The target is profilin-1 from Osmerus.

Target sequence: MSGWDGWLSNLMGDENNGLQEGAIVGHTPGQESVWVASPVGTLGKITVAEIKMLVGKDRSPLFSGALTVGGVKCTTLRDALLSEDVKTLDLKTKVYDGQPDTFGISIAKTPMALIICKGQKDTHGGVLNKRVSELAEKLQKAGY

Starting minibinder sequence: QSYYEGAYESSGLSPEQQVEYARRPLADLRADRAAGRSDRELAEYEPYLERALRRAERALARQ

Every structure and binding outcome here comes from a prediction of the interface, not from a measurement.

What do Y4F, Y21F and R37K do to the starting binder? Y4 grazes target L77 and H124, Y21 rests against target S60 and F63, and R37 lies on target V95.

Result: Computed binding goes down, and the start remains the running best. The variant has no reliable pose, and no single mutation can be blamed.

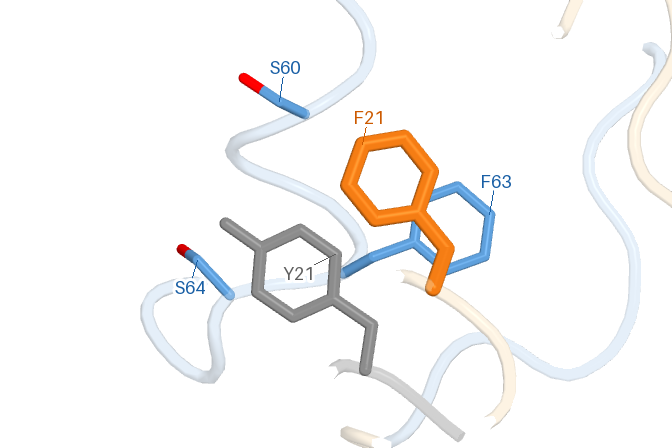
Y21F near target S60, F63 and S64, with the old side chain gray, the new one orange and target residues blue. Only one of the repeated predictions is pictured each time, with dashes for its possible hydrogen bonds; the discussion ignores those that don't recur across predictions.

What if Y4F comes with P15L and Y45F instead? P15, in helix 1, has no steady target contact, while Y45, in helix 2, packs against target L77 and hydrogen-bonds to its backbone.

Result: The predicted effect is positive, making this the running best. Both phenylalanines pack against target L77, which may suit rings without a polar hydroxyl, though no mutation is tested alone.

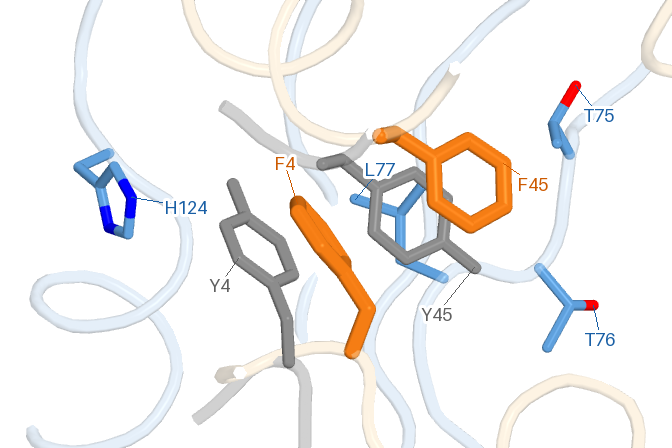
Y45F and Y4F near target T75, T76, L77 and H124.

How does R37K fare alone, replacing the loop arginine that lies on target V95?

Result: It is computed to be unfavorable and is dropped. Lysine keeps the positive charge, and without a dependable pose the contacts offer no explanation.

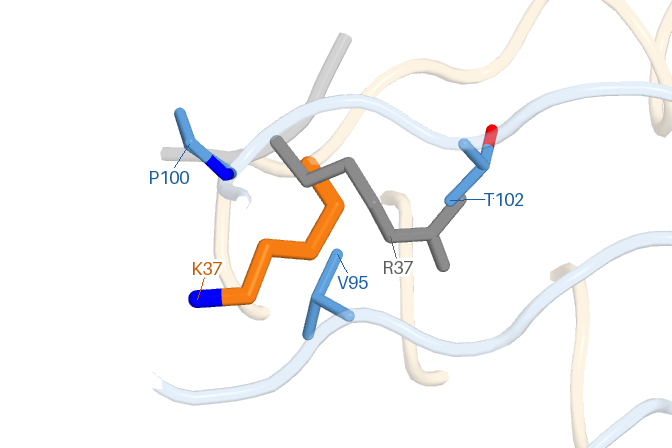
R37K near target V95, P100 and T102.

What follows from E5D, R24S and D39H? E5 has no steady partner, and R24 hydrogen-bonds to the backbone of target S64. Loop residue D39 forms a salt bridge with target K92 and a hydrogen bond with target T102.

Result: Computed binding goes down, so the running best stands. The variant cannot be placed reliably; removing the negative charge beside target K92 is one plausible cause.

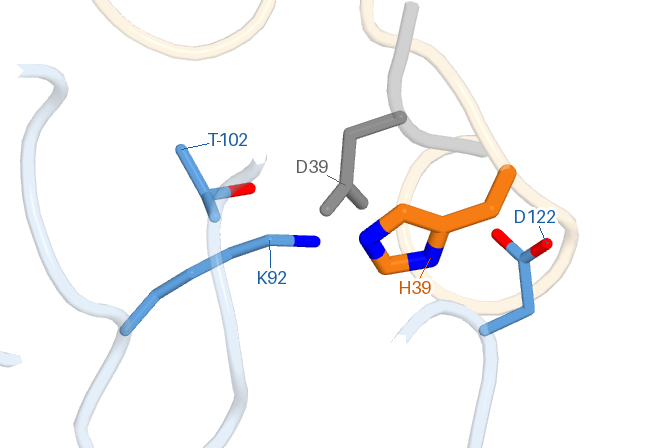
D39H near target K92, T102 and D122.

Do F4H, Y8L, S10R and D28E alter the prediction? F4 contacts target L77, Y8 contacts target F63, S10 brushes target D79, and D28 forms a salt bridge with target K94.

Result: The predicted effect is about neutral, and none is kept. H4, L8 and E28 retain their partners and R10 finds none, suggesting that the main interactions tolerate these swaps.

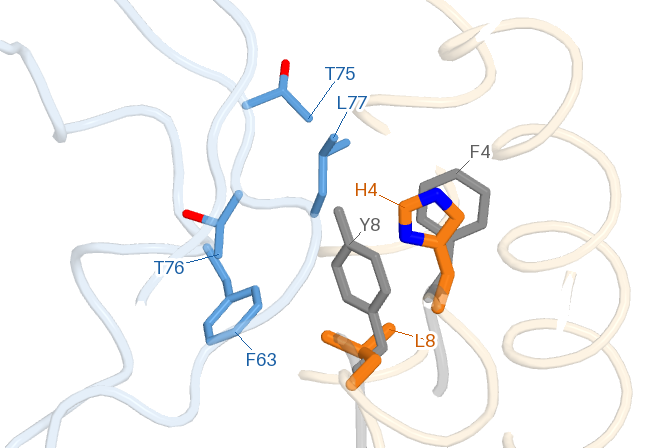
F4H and Y8L near target F63 and L77.

What about Y3L, Y21W and R37K? Loop residue Y3 hydrogen-bonds to target D90 and touches target G125, Y21 rests on target S60, F63 and S64, and R37 meets target V95.

Result: Computed binding goes down sharply, and the variant is discarded. No trustworthy pose emerges. Leucine cannot supply tyrosine's hydrogen bond and tryptophan may be too bulky, but R37K was also unfavorable alone.

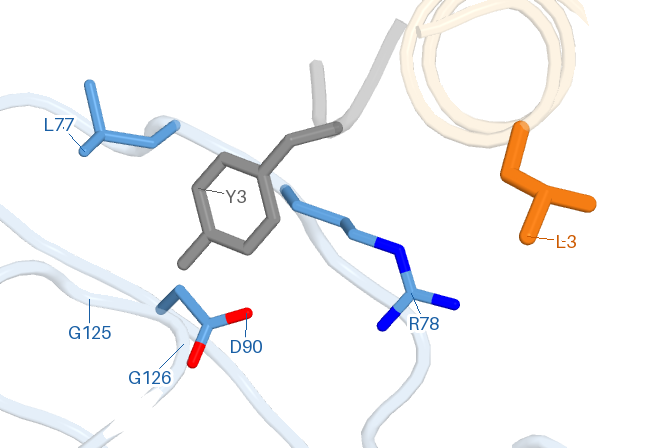
Y3L, laid onto the earlier pose, near target R78, D90 and G125.

Does R62A matter, at a helix 2 position with no steady target contact?

Result: Computed binding is essentially unchanged, and R62 stays. Alanine makes no lasting contact either, so the position probably lies outside the interface.

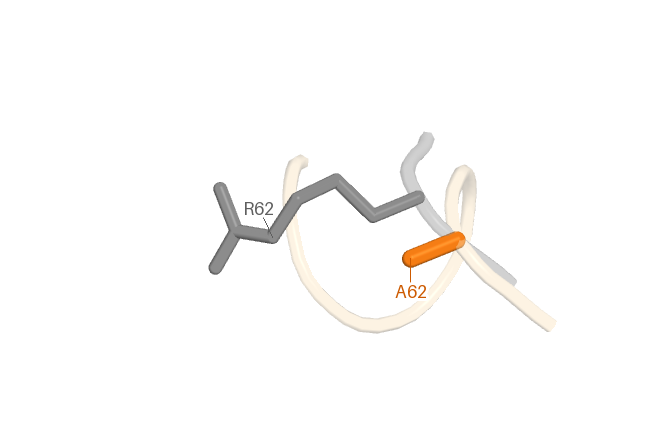
R62A, with no target residue close enough to draw.

How do A7D, Y21A and F45L compare with the running best? A7 skims target F63 and L77, Y21 covers target S60, F63 and S64, and F45 presses on target L77.

Result: The combination is computed to be unfavorable and is set aside. Its pose is uncertain, but losing two rings and adding a charge near hydrophobic residues could both weaken packing.

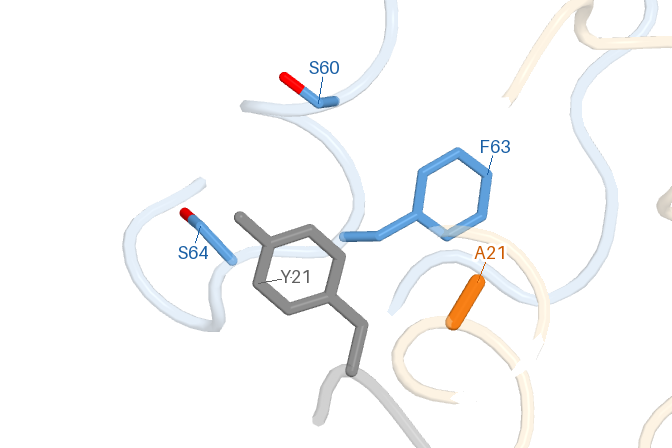
Y21A near target S60, F63 and S64.

What happens with D28Q, at the helix 1 aspartate that forms a salt bridge with target K94?

Result: The predicted effect is strongly negative, so D28 stays. No reliable pose remains. Glutamine is uncharged, and since glutamate was tolerated in an earlier combination, the negative charge is probably what matters.

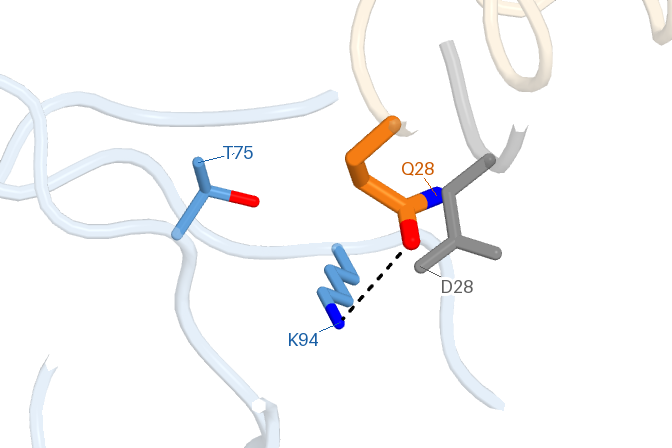
D28Q near target T75 and K94.

And P25V, replacing a helix 1 proline that only grazes target T75?

Result: Computed binding goes up substantially, and this becomes the running best. Valine packs against target T75, while binder A7 gains a backbone hydrogen bond with target D79. The branched side chain may fill the space better, and removing proline may also steady the helix.

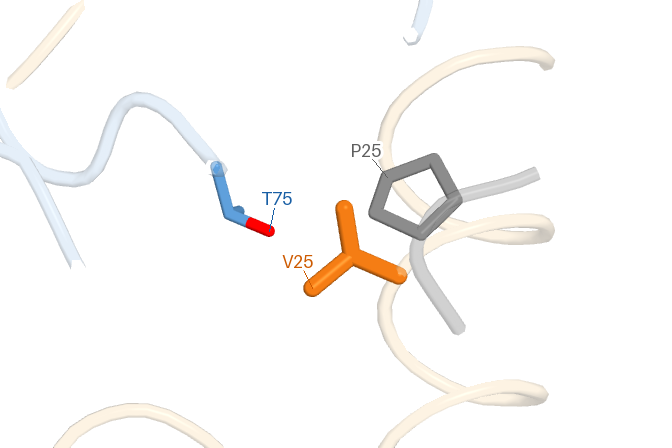
P25V beside target T75.

What comes of Y3E, R24K, D39V and E44D? Y3 hydrogen-bonds to target D90 and lies against target R78, H124 and G126. R24 bonds to the backbone of target F63, D39 to target K92 and T102, and E44 to target H124.

Result: The predicted effect is negative, leaving the running best in place. The pose shifts, E3, K24 and D44 have no steady contacts, and V39 merely brushes target D122. Even swaps that preserve charge may lack the reach or geometry for the original bonds.

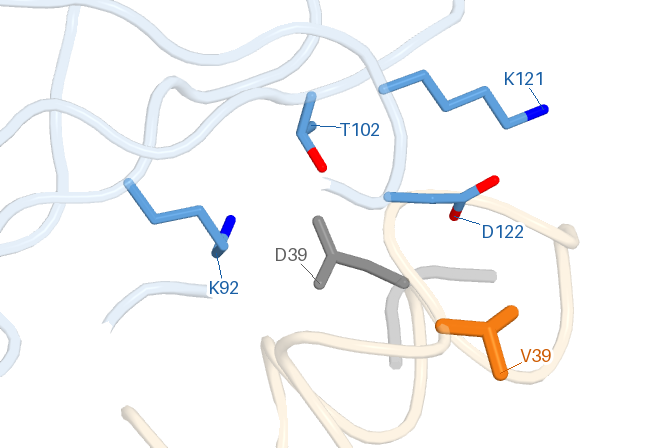
D39V near target K92, T102 and D122.

What does R37K do with V25 in place, now that the arginine touches target V95 and P100?

Result: It is computed to be roughly neutral and is not adopted. Lysine keeps only the contact with target V95. Given the earlier decline, its effect seems to depend on the rest of the binder.

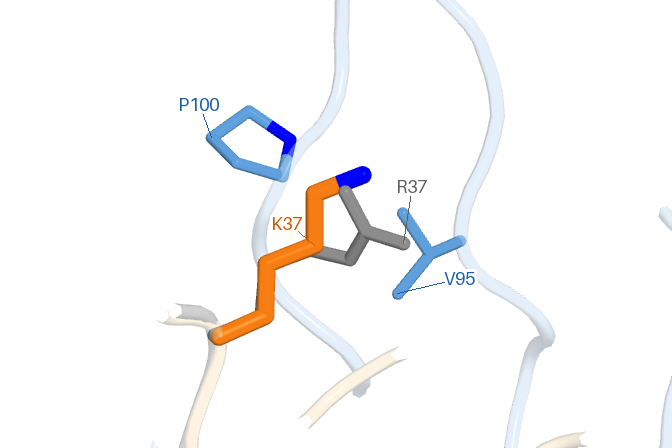
R37K near target V95 and P100.

How does D28E fare alone, lengthening the acid paired with target K94?

Result: Computed binding stays about level, and the running best is unchanged. Glutamate preserves the salt bridge. Since the similarly sized glutamine did so poorly, charge appears more important here than length.

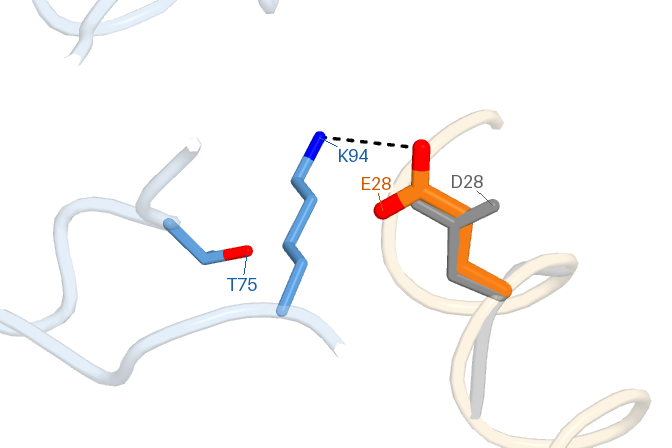
D28E near target T75 and K94.

What is the effect of D39N, R40E and L42I, around the start of helix 2? D39 bonds to target K92 and T102, R40 skims target D122, and L42 sits against target L77 and K92.

Result: Computed binding goes down, and none is carried forward. N39 only brushes target K92 and D122, while E40 and I42 lack steady contacts. The lost salt bridge and packing around target K92 probably both contribute.

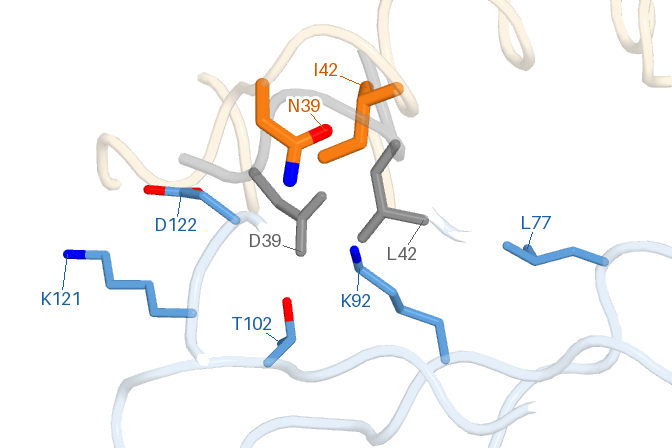
D39N and L42I near target L77, K92, T102 and D122.

Does S11N make a difference? This loop serine touches target R59 and F63 and hydrogen-bonds to target D79.

Result: The predicted effect is near neutral, so S11 remains. Asparagine still touches target F63 and bonds to the backbone of target D79, apparently an even trade.

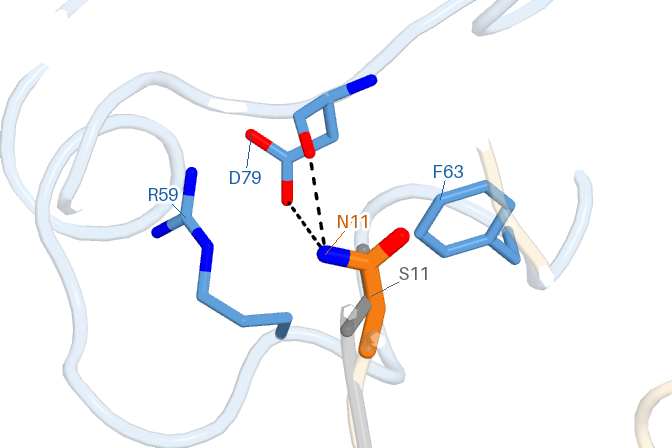
S11N near target R59, F63 and D79.

What about Y21D, where the helix 1 tyrosine lies against target F63 and hydrogen-bonds to the backbone of target T76?

Result: It is computed to be highly unfavorable and is rejected. The binder can no longer be placed with confidence. A short, charged side chain likely suits the hydrophobic ring of target F63 poorly.

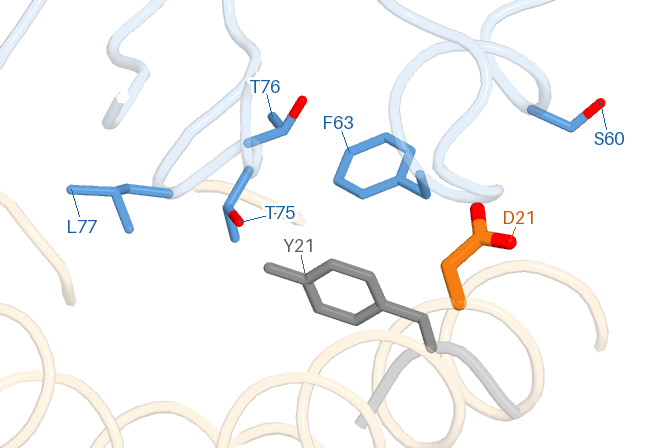
Y21D near target F63, T75 and T76.

What if S11N is joined by L13N, R24A and L42F? S11 meets target R59, F63 and D79, and L13 rests on target S60 and F63. R24 bonds to the backbone of target F63, and L42 contacts target L77 and K92.

Result: Computed binding goes down steeply, and the running best holds. In a shifted pose, N11 hydrogen-bonds to target D79, L82 and S83 and F42 stays on target K92, but N13 and A24 hardly reach the target. The new polar bonds seemingly cannot replace the contacts lost around target F63 and D90.

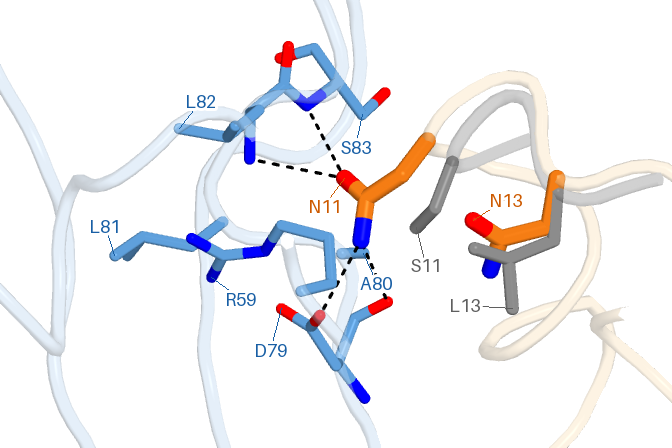
S11N and L13N near target R59, D79, L82 and S83, with the old binder laid onto the new pose.

How do Y8L, Y21F, D28E and R37K fare together? Both tyrosines contact target F63, and Y21 also bonds to the backbone of target T76. D28 pairs with target K94, and R37 touches target V95 and P100.

Result: The set is computed to be favorable and becomes the running best. L8 and F21 pack against target F63, F21 also reaches target T75, E28 keeps the salt bridge, and K37 stays on target V95. A more hydrophobic cover for target F63 may help, though neither tyrosine mutation is isolated.

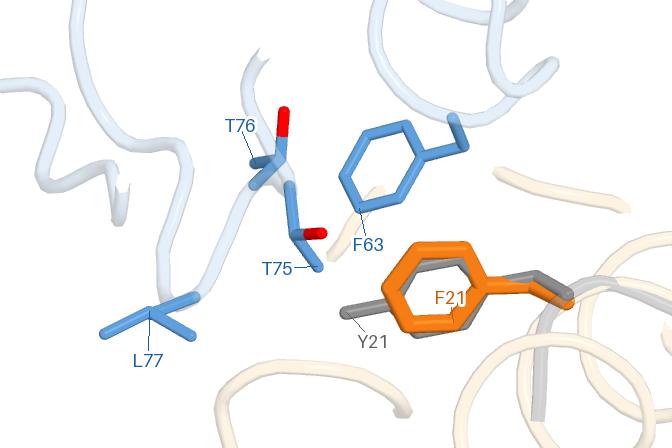
Y21F near target F63, T75, T76 and L77.

What do Y3F, R24K, E41I and F45Y bring? Y3 hydrogen-bonds to target D90, and R24 to the backbone of target F63. E41 forms a salt bridge with target K92 and bonds to the backbone of target G125, while F45 rests on target L77.

Result: The predicted effect is strongly negative, and the variant is dropped. The pose shifts and those polar bonds disappear, although F3 stays on target R78, I41 touches target K92, and Y45 now bonds to target D90. Their combined loss probably outweighs the new contacts.

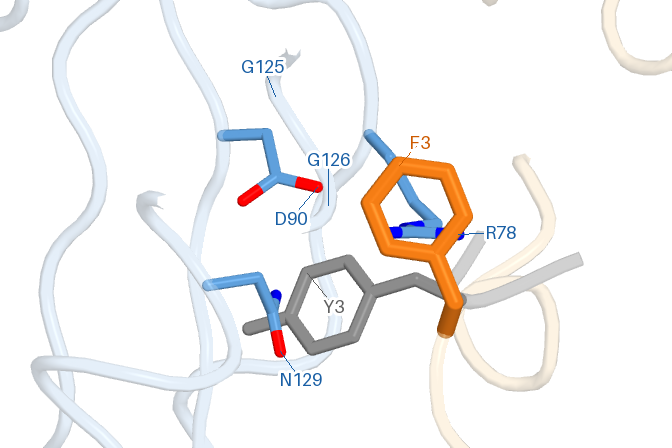
Y3F near target R78, D90 and N129, with the old binder laid onto the new pose.

The best design overall carries Y4F, Y8L, P15L, Y21F, P25V, D28E, R37K and Y45F. Its computed binding is far above that of the start, and its interface is predicted with confidence.

Final sequence: QSYFEGALESSGLSLEQQVEFARRVLAELRADRAAGKSDRELAEFEPYLERALRRAERALARQ

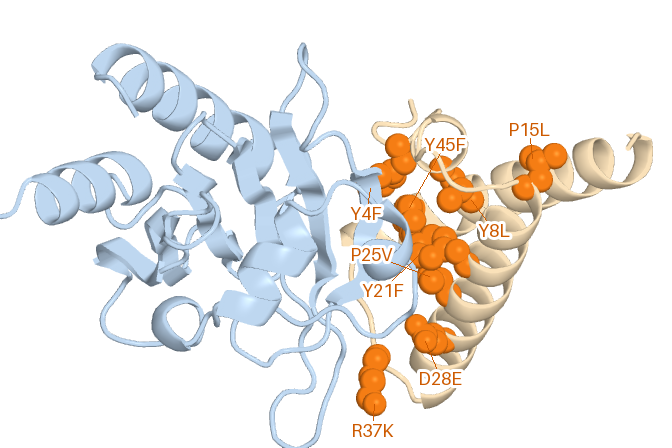
The final complex, with the target pale blue, the binder pale orange and side chains that differ from the start as orange spheres.

The predictions favor a binder that covers target F63, T75 and L77 with hydrophobic side chains. Binder L8, L13 and F21 gather around target F63, while binder F4 and F45 meet target L77. Valine at binder position 25, against target T75, is the only mutation shown to raise computed binding alone.

They also favor acids facing the target's lysines: aspartate or glutamate at binder position 28 for target K94, and binder D39 and E41 for target K92. Binder Y3, R24 and E44 add hydrogen bonds to target D90, the F63 backbone and H124, respectively. Among these polar positions only 28 is tested alone, so the case for the others is less certain.

The clearest things to avoid are removing the charge at binder position 28 and placing an acid at binder position 21. Variants that trade several established contacts for new hydrogen bonds in a shifted pose also lose computed binding, and even a conservative mutation such as R37K can fare differently as the rest of the binder changes.